User: Which surface of the target does this minibinder cover? The target is an Acinetobacter protein of the nuclear transport factor 2 family.

Target sequence: MLFKIKQWDRAIESLDLQAITDMCSDHFKVFDVSSQQNNVSEFKQLWEKYSGDFVDDVRVYRRKVEIHAKSDLAFMHCYSKIDYADTTRALNLPWCRTTFCFEKIQGKWKVAHQHISIPNSLH

Starting binder: DPEFERLAKELQRKFDQLGEDFRSGKVSRAEAIKRFRKLADDFEELIEKARAAGDPNADRYNQIYLEQKYNMSMLLLFRVRKNQ

In silico complex, binder last:
Amino acid sequence: MLFKIKQWDRAIESLDLQAITDMCSDHFKVFDVSSQQNNVSEFKQLWEKYSGDFVDDVRVYRRKVEIHAKSDLAFMHCYSKIDYADTTRALNLPWCRTTFCFEKIQGKWKVAHQHISIPNSLH
Amino acid sequence: DPEFERLAKELQRKFDQLGEDFRSGKVSRAEAIKRFRKLADDFEELIEKARAAGDPNADRYNQIYLEQKYNMSMLLLFRVRKNQ
Repeated sequence: MLFKIKQWDRAIESLDLQAITDMCSDHFKVFDVSSQQNNVSEFKQLWEKYSGDFVDDVRVYRRKVEIHAKSDLAFMHCYSKIDYADTTRALNLPWCRTTFCFEKIQGKWKVAHQHISIPNSLH
Repeated sequence: DPEFERLAKELQRKFDQLGEDFRSGKVSRAEAIKRFRKLADDFEELIEKARAAGDPNADRYNQIYLEQKYNMSMLLLFRVRKNQ
């Protein structure tokens, strides 16, 4: 499970939307801070696509990762933050509470849900 | 305090406009980051002043700020602009 989360983070950091799609179940839904995506197609629509365009080096940070798994369902919660890897360029995004939900489909773990929120008392 | 509320609404509007200007290609990523940092500084100053004055809404202004900061930062980090 931790390996699957690292794969997800590398795909986000590299904008590898195909890798993200391959890791998602048919039930994939995201509740983001101010929006939601009801399926993987809506998630992919967050990004405009131009030949040769690439964002700068971005890193996903996670802390206090806790994973709870049974035979075919699992969830993880943590604090997460995304920012430029170069700290002199940091935008200093807040640490968010993040939950992943996973389901096993045909023997493979897939991401079914992600929930991201800003804790009420950050600062 | 009506003045703190007015300033918070103005800063929120400026964050929204910056996001739209960046998304539409009216401002470059570099210029958007510069304006974002100024808006963040201004919002933090407002929150500091509201807390110092004992305004009961200071935590609400902070929540608005953190949501705006998150939304704009995600756009700046990941959004591929049409005419970048």

Model: It covers a largely hydrophobic patch including target Val33, Trp47, Val58, Ile82, Leu91 and Leu93, mainly with its third helix and the following loop. All structures and binding effects here are computed, and none has been tested experimentally. Swapped residues are the binder's; their contact partners are the target's.

User: How do Gln68 to Glu and Leu75 to Pro affect the bound state?

Model: They are predicted to stabilise it. Both lie in helix 3, where neither original residue makes steady target contact. Glu68 makes none either, but proline's nonpolar ring packs against Tyr50. That may help, though the swaps are not separated. This variant becomes the parent sequence.

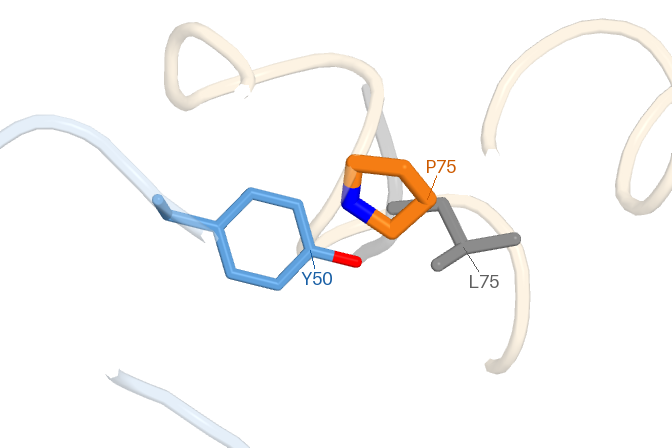
Leu75 to Pro beside target Tyr50, with the old side chain gray, the new orange and target residues blue. Dashes in these pictures mark polar contacts in a single prediction; only those that persist from model to model count as bonds in the text.

User: Do Arg23 to Gln and Gln63 to Leu weaken or strengthen association?

Model: Neither, in the prediction. In helix 1, Gln23 hydrogen-bonds to Tyr50, which arginine only grazes. In helix 3, Leu63 keeps the Ile118 packing but cannot make glutamine's bond to that backbone. Gain and loss may cancel, and the parent sequence stays.

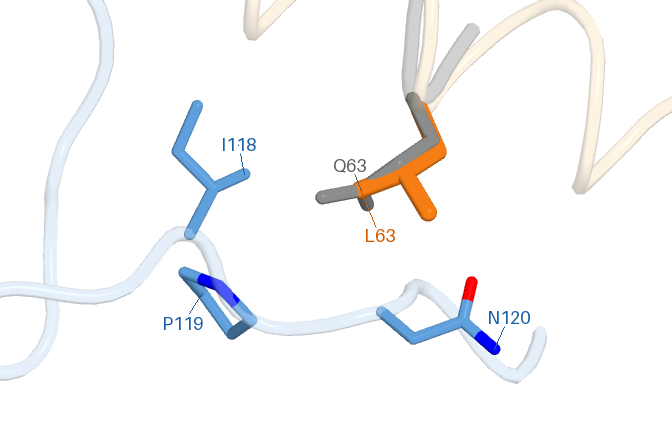
Gln63 to Leu with target Ile118, Pro119 and Asn120.

User: What do Arg37 to Trp, Glu67 to Ile and Met74 to Phe do to binding?

Model: Negative, as modelled. In helix 2, Trp37 trades hydrogen bonds to the Arg89 and Ala90 backbone for Leu91 packing. In helix 3, Ile67 still touches Val33, while Phe74 exchanges Leu46 for Ile82. The pose also shifts, obscuring the cause.

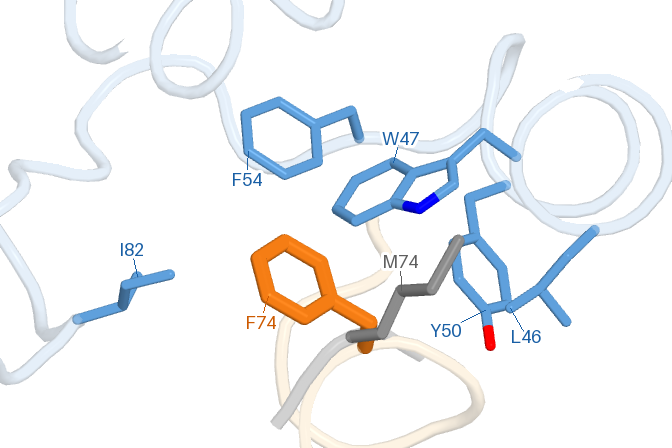
Met74 to Phe near target Leu46, Trp47, Tyr50 and Ile82.

User: What happens to the bound state with Asn62 to Asp and Arg81 to Leu?

Model: It is predicted to be greatly destabilised, with no reliable pose. Asn62 in helix 3 hydrogen-bonds to Ser121, and Arg81 in the loop to the Glu48 and Tyr50 backbone. Both swaps remove side-chain hydrogen-bond donors, so either could be responsible.

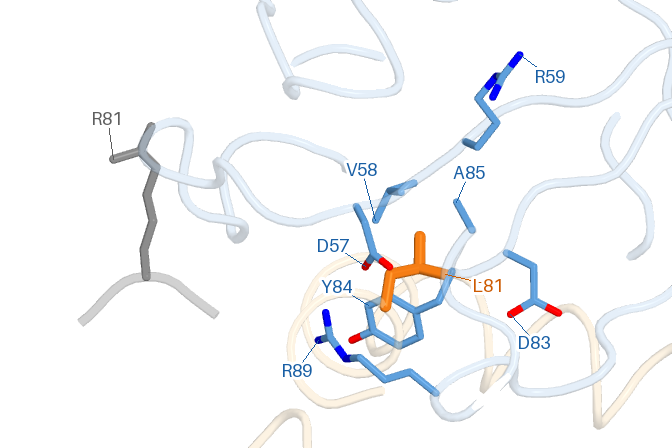
Arg81 to Leu, laid onto the parent's pose, with target Val58, Asp83 and Tyr84.

User: Is association weaker or stronger with Glu67 to Asn and Lys69 to Gln?

Model: Much weaker, by prediction. Gln69 keeps the bond to the Asn92 backbone and adds Leu93 and Pro94 packing, but the shorter Asn67 only brushes Val33, which glutamate packs against. Binder Asn62 and Gln63 also lose hydrogen bonds, so helix 3 may sit less well.

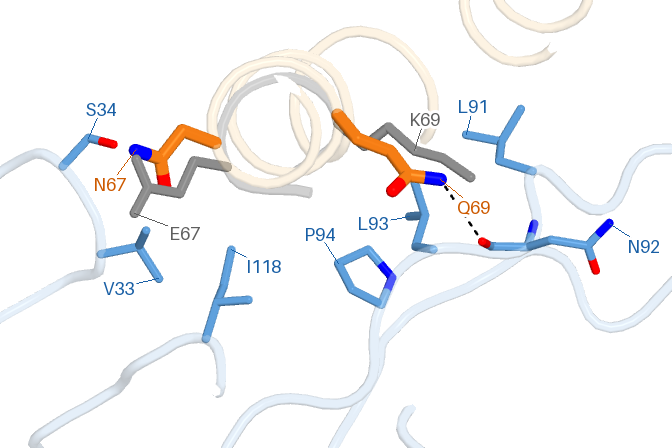
Lys69 to Gln and Glu67 to Asn near target Val33, Asn92 and Pro94.

User: A verdict on the effect of Arg81 to Lys?

Model: Neutral, as computed. Lysine loses the bond to the Tyr50 backbone but keeps those to Glu48 and Lys49. Another long, positive side chain apparently serves equally well. The parent sequence is unchanged.

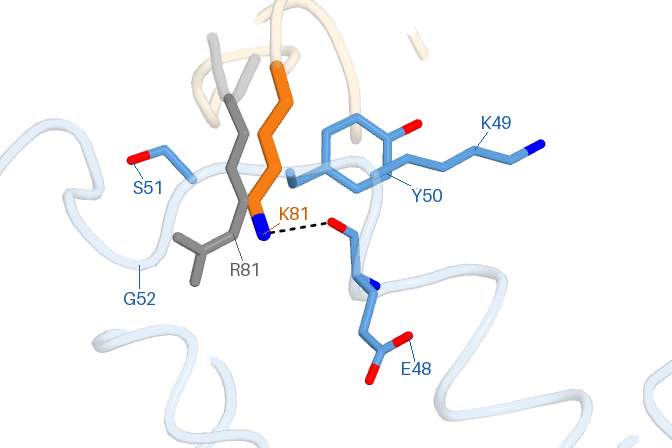
Arg81 to Lys along target Glu48 to Gly52.

User: How does Leu77 to Gln affect the bound state?

Model: The model strongly destabilises it and settles on no convincing pose. At the end of helix 3, Leu77 nestles among Val58, Ile82, Asp83, Tyr84 and Leu93. Burying a polar amide in this mostly greasy pocket is probably costly.

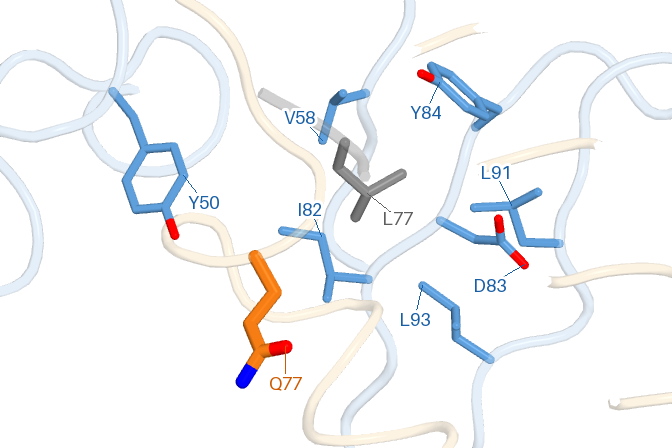
Leu77 to Gln, laid onto the parent's pose, among target Val58, Ile82, Tyr84 and Leu93.

User: Do Tyr70 to Phe, Pro75 to Ser and Leu77 to Tyr strengthen or weaken association?

Model: They are expected to weaken it greatly. In helix 3, Phe70 lacks the hydroxyl that bonds to Asp32, and Ser75 loses Tyr50. Tyr77 stays in the pocket and adds hydrogen bonds to Ile82 and Asp83, but these evidently do not rescue the combination.

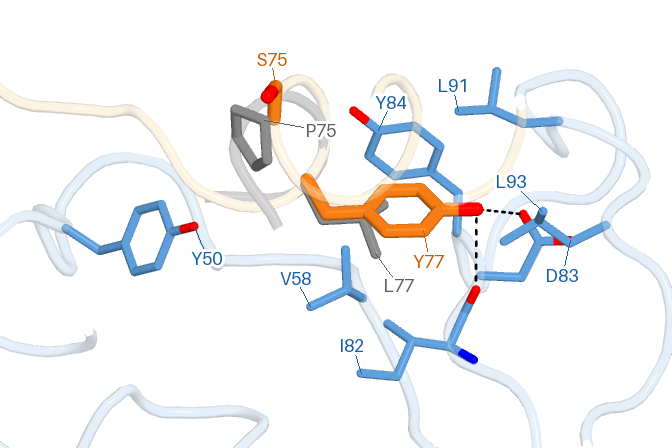
Leu77 to Tyr and Pro75 to Ser with target Tyr50, Ile82 and Asp83.

User: How do Asp42 to Glu, Ser73 to Gly and Arg81 to Lys affect binding?

Model: Positively, in the prediction. Position 42 in helix 2 has no steady target contact either way. Gly73 in helix 3 gives up most of serine's Leu93 contact, and Lys81 now only skims Glu48 and Ser51. Binder Met74 gains Ile82 and Leu93, perhaps using the room glycine leaves, but contacts explain this gain poorly. All three enter the parent sequence.

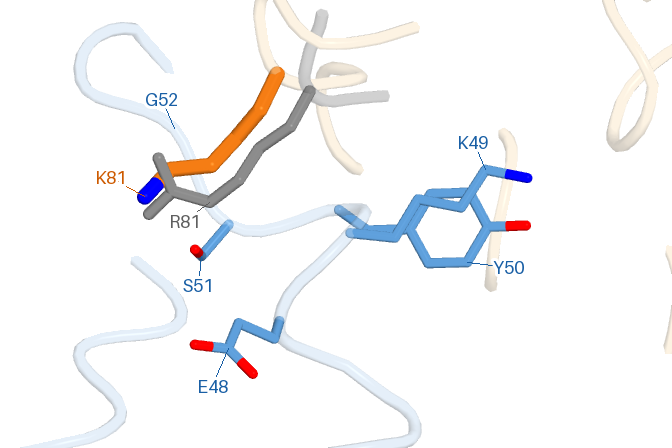
Arg81 to Lys beside target Glu48, Lys49 and Ser51.

User: How does the bound state respond to Pro75 to Ser, Leu77 to Trp and Arg79 to Lys?

Model: It is heavily destabilised in the model. Ser75 again loses Tyr50, and Lys79 in the loop moves from Phe54 and Val55 to Asp53. Trp77 keeps leucine's partners and bonds to the Ile82 backbone, but its bulk may crowd the pocket, since binder Met74 and Phe78 lose contacts. No swap is isolated.

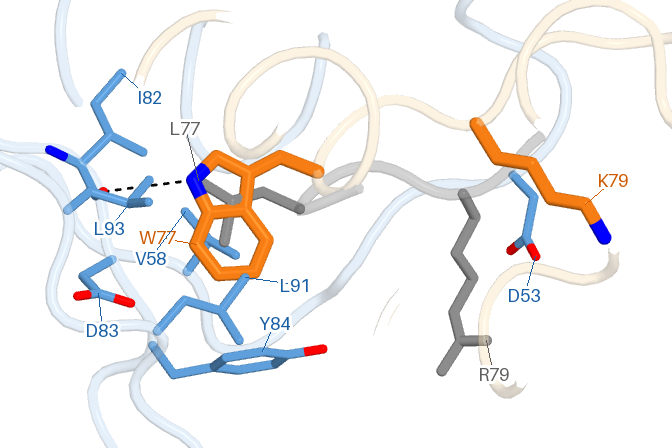
Leu77 to Trp and Arg79 to Lys with target Asp53, Ile82 and Tyr84.

User: Do Arg37 to Asn and Tyr70 to Ile weaken or strengthen association?

Model: They weaken it, by prediction. The shorter Asn37 misses the Arg89 backbone. Ile70 still packs on Val33 and Pro94 but loses Cys96 and the Asp32 hydrogen bond. Either lost polar anchor could matter.

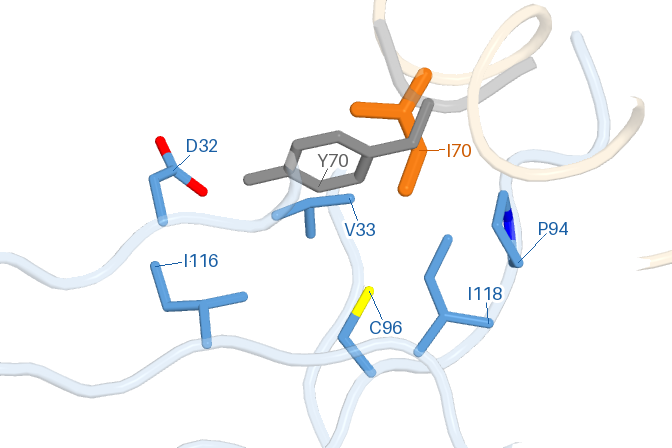
Tyr70 to Ile near target Asp32, Val33, Pro94 and Cys96.

User: What is the effect of Met72 to Ile?

Model: Positive, as modelled. Neither side chain at this helix 3 position steadily touches the target. Binder Phe22 gains Tyr50 and Pro75 gains Trp47, suggesting an indirect effect through the binder's own packing. Ile72 joins the parent sequence.

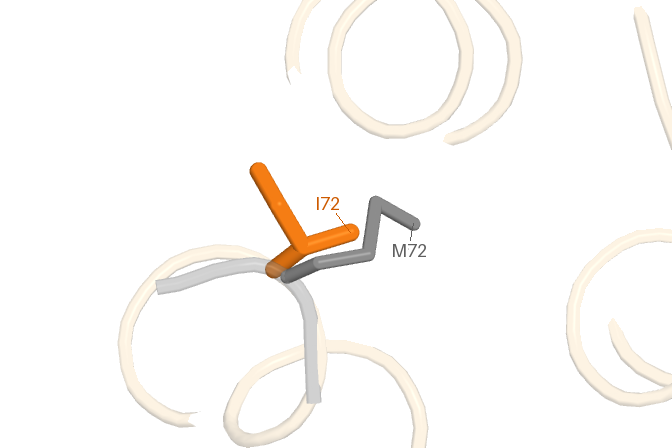
Met72 to Ile, with no target residue close enough to draw.

User: What do Asp59 to His and Leu76 to Thr do to the bound state?

Model: They are predicted to destabilise it severely, leaving no dependable pose. In helix 3, Asp59 rests against Ser121 and Leu76 forms a backbone hydrogen bond with Tyr84. Threonine suits helices less well and might disturb that geometry, but histidine could also be the cause.

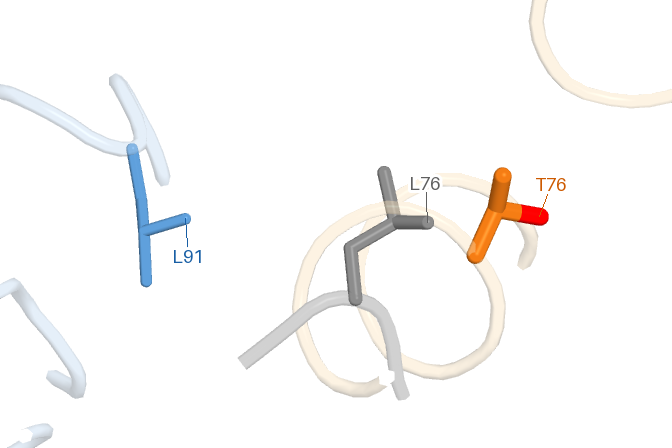
Leu76 to Thr beside target Leu91.

User: Does Pro75 to Leu strengthen or weaken association?

Model: Neither, according to the model. Leucine loses Trp47 and barely reaches Tyr50, while binder Met74 picks up Trp47, possibly compensating. Proline thus seems dispensable in this background, though the parent sequence keeps it.

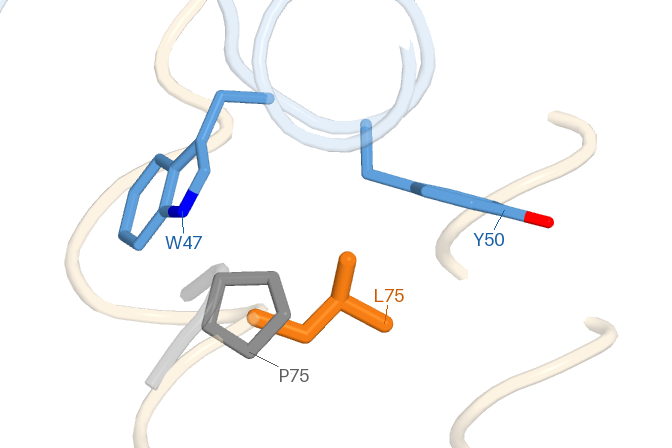
Pro75 to Leu with target Trp47 and Tyr50.

User: And Leu76 to Tyr?

Model: Negative, and strongly so in the prediction. The pose shifts: Tyr76 bonds to the Ile12 backbone and packs on Leu15, Trp47 and Tyr50. The Tyr84 bond disappears, as does binder Arg29's salt bridge with Asp56. The larger ring probably cannot fit the original arrangement.

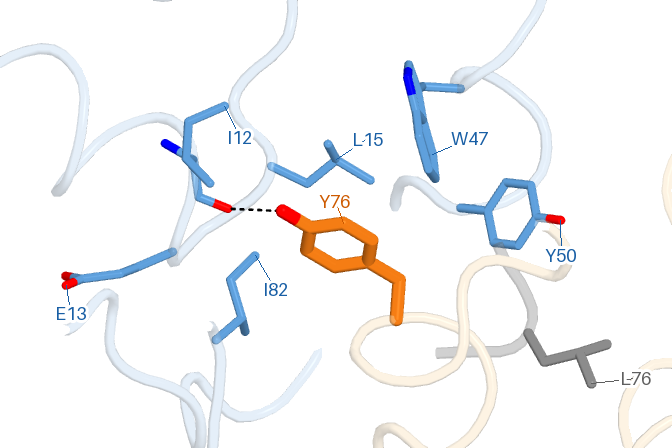
Leu76 to Tyr, with the old binder laid onto the new pose, near target Ile12, Leu15 and Trp47.

User: How does the bound state fare with Arg37 to Asn, Tyr70 to Ile and Pro75 to Ile?

Model: It is predicted to be destabilised. Asn37 bonds to the Ala90 backbone instead of Arg89, Ile70 again loses Asp32, and Ile75 keeps only a glancing Tyr50 contact. The first two swaps already fare worse together, so Ile75 need not be the cause.

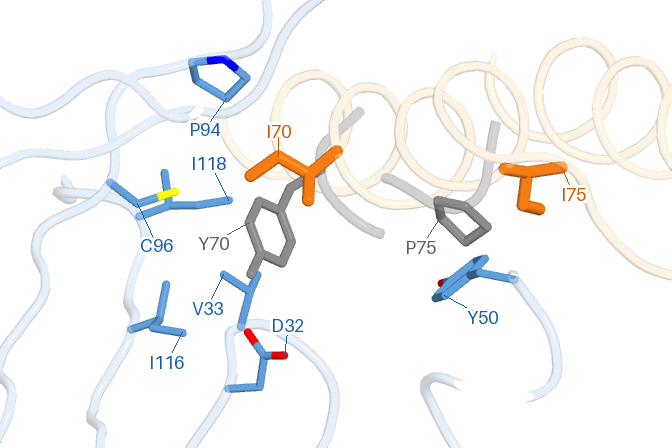
Tyr70 to Ile and Pro75 to Ile with target Asp32, Val33 and Tyr50.

User: Which design comes out best?

Model: The parent sequence carrying Glu42, Glu68, Ile72, Gly73, Pro75 and Lys81, which is predicted to bind far better than the start.

Final binder: DPEFERLAKELQRKFDQLGEDFRSGKVSRAEAIKRFRKLADEFEELIEKARAAGDPNADRYNQIYLEEKYNIGMPLLFRVKKNQ

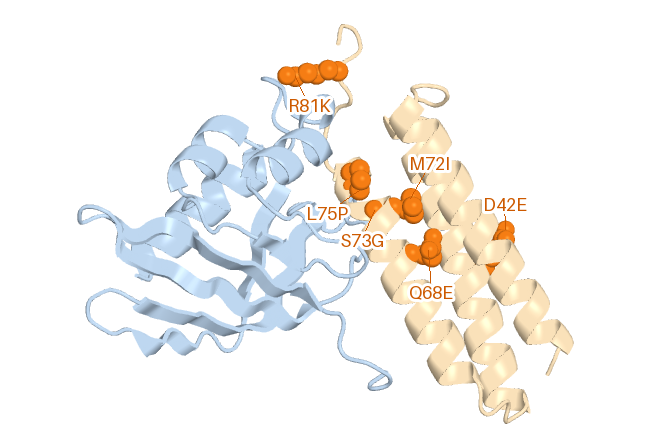
The final complex, target pale blue and binder pale orange, with side chains that differ from the start as orange spheres.

User: What does this target want from a binder?

Model: The predictions favor a hydrophobic centre edged with hydrogen bonds. Binder Leu77 fills the pocket around target Val58, Ile82 and Leu93, supported by binder Met74 and Phe78, with leucine retained at 76. They also favor Tyr70 reaching target Asp32 and Arg37 reaching the target's Arg89 backbone, although these are only changed alongside other swaps. Binder position 81 accepts arginine or lysine, and 75 proline or leucine. The clearest things to avoid are a polar amide at 77 and a bulky ring at 76. Variants with aromatics at 77 also fare badly, even when those add hydrogen bonds.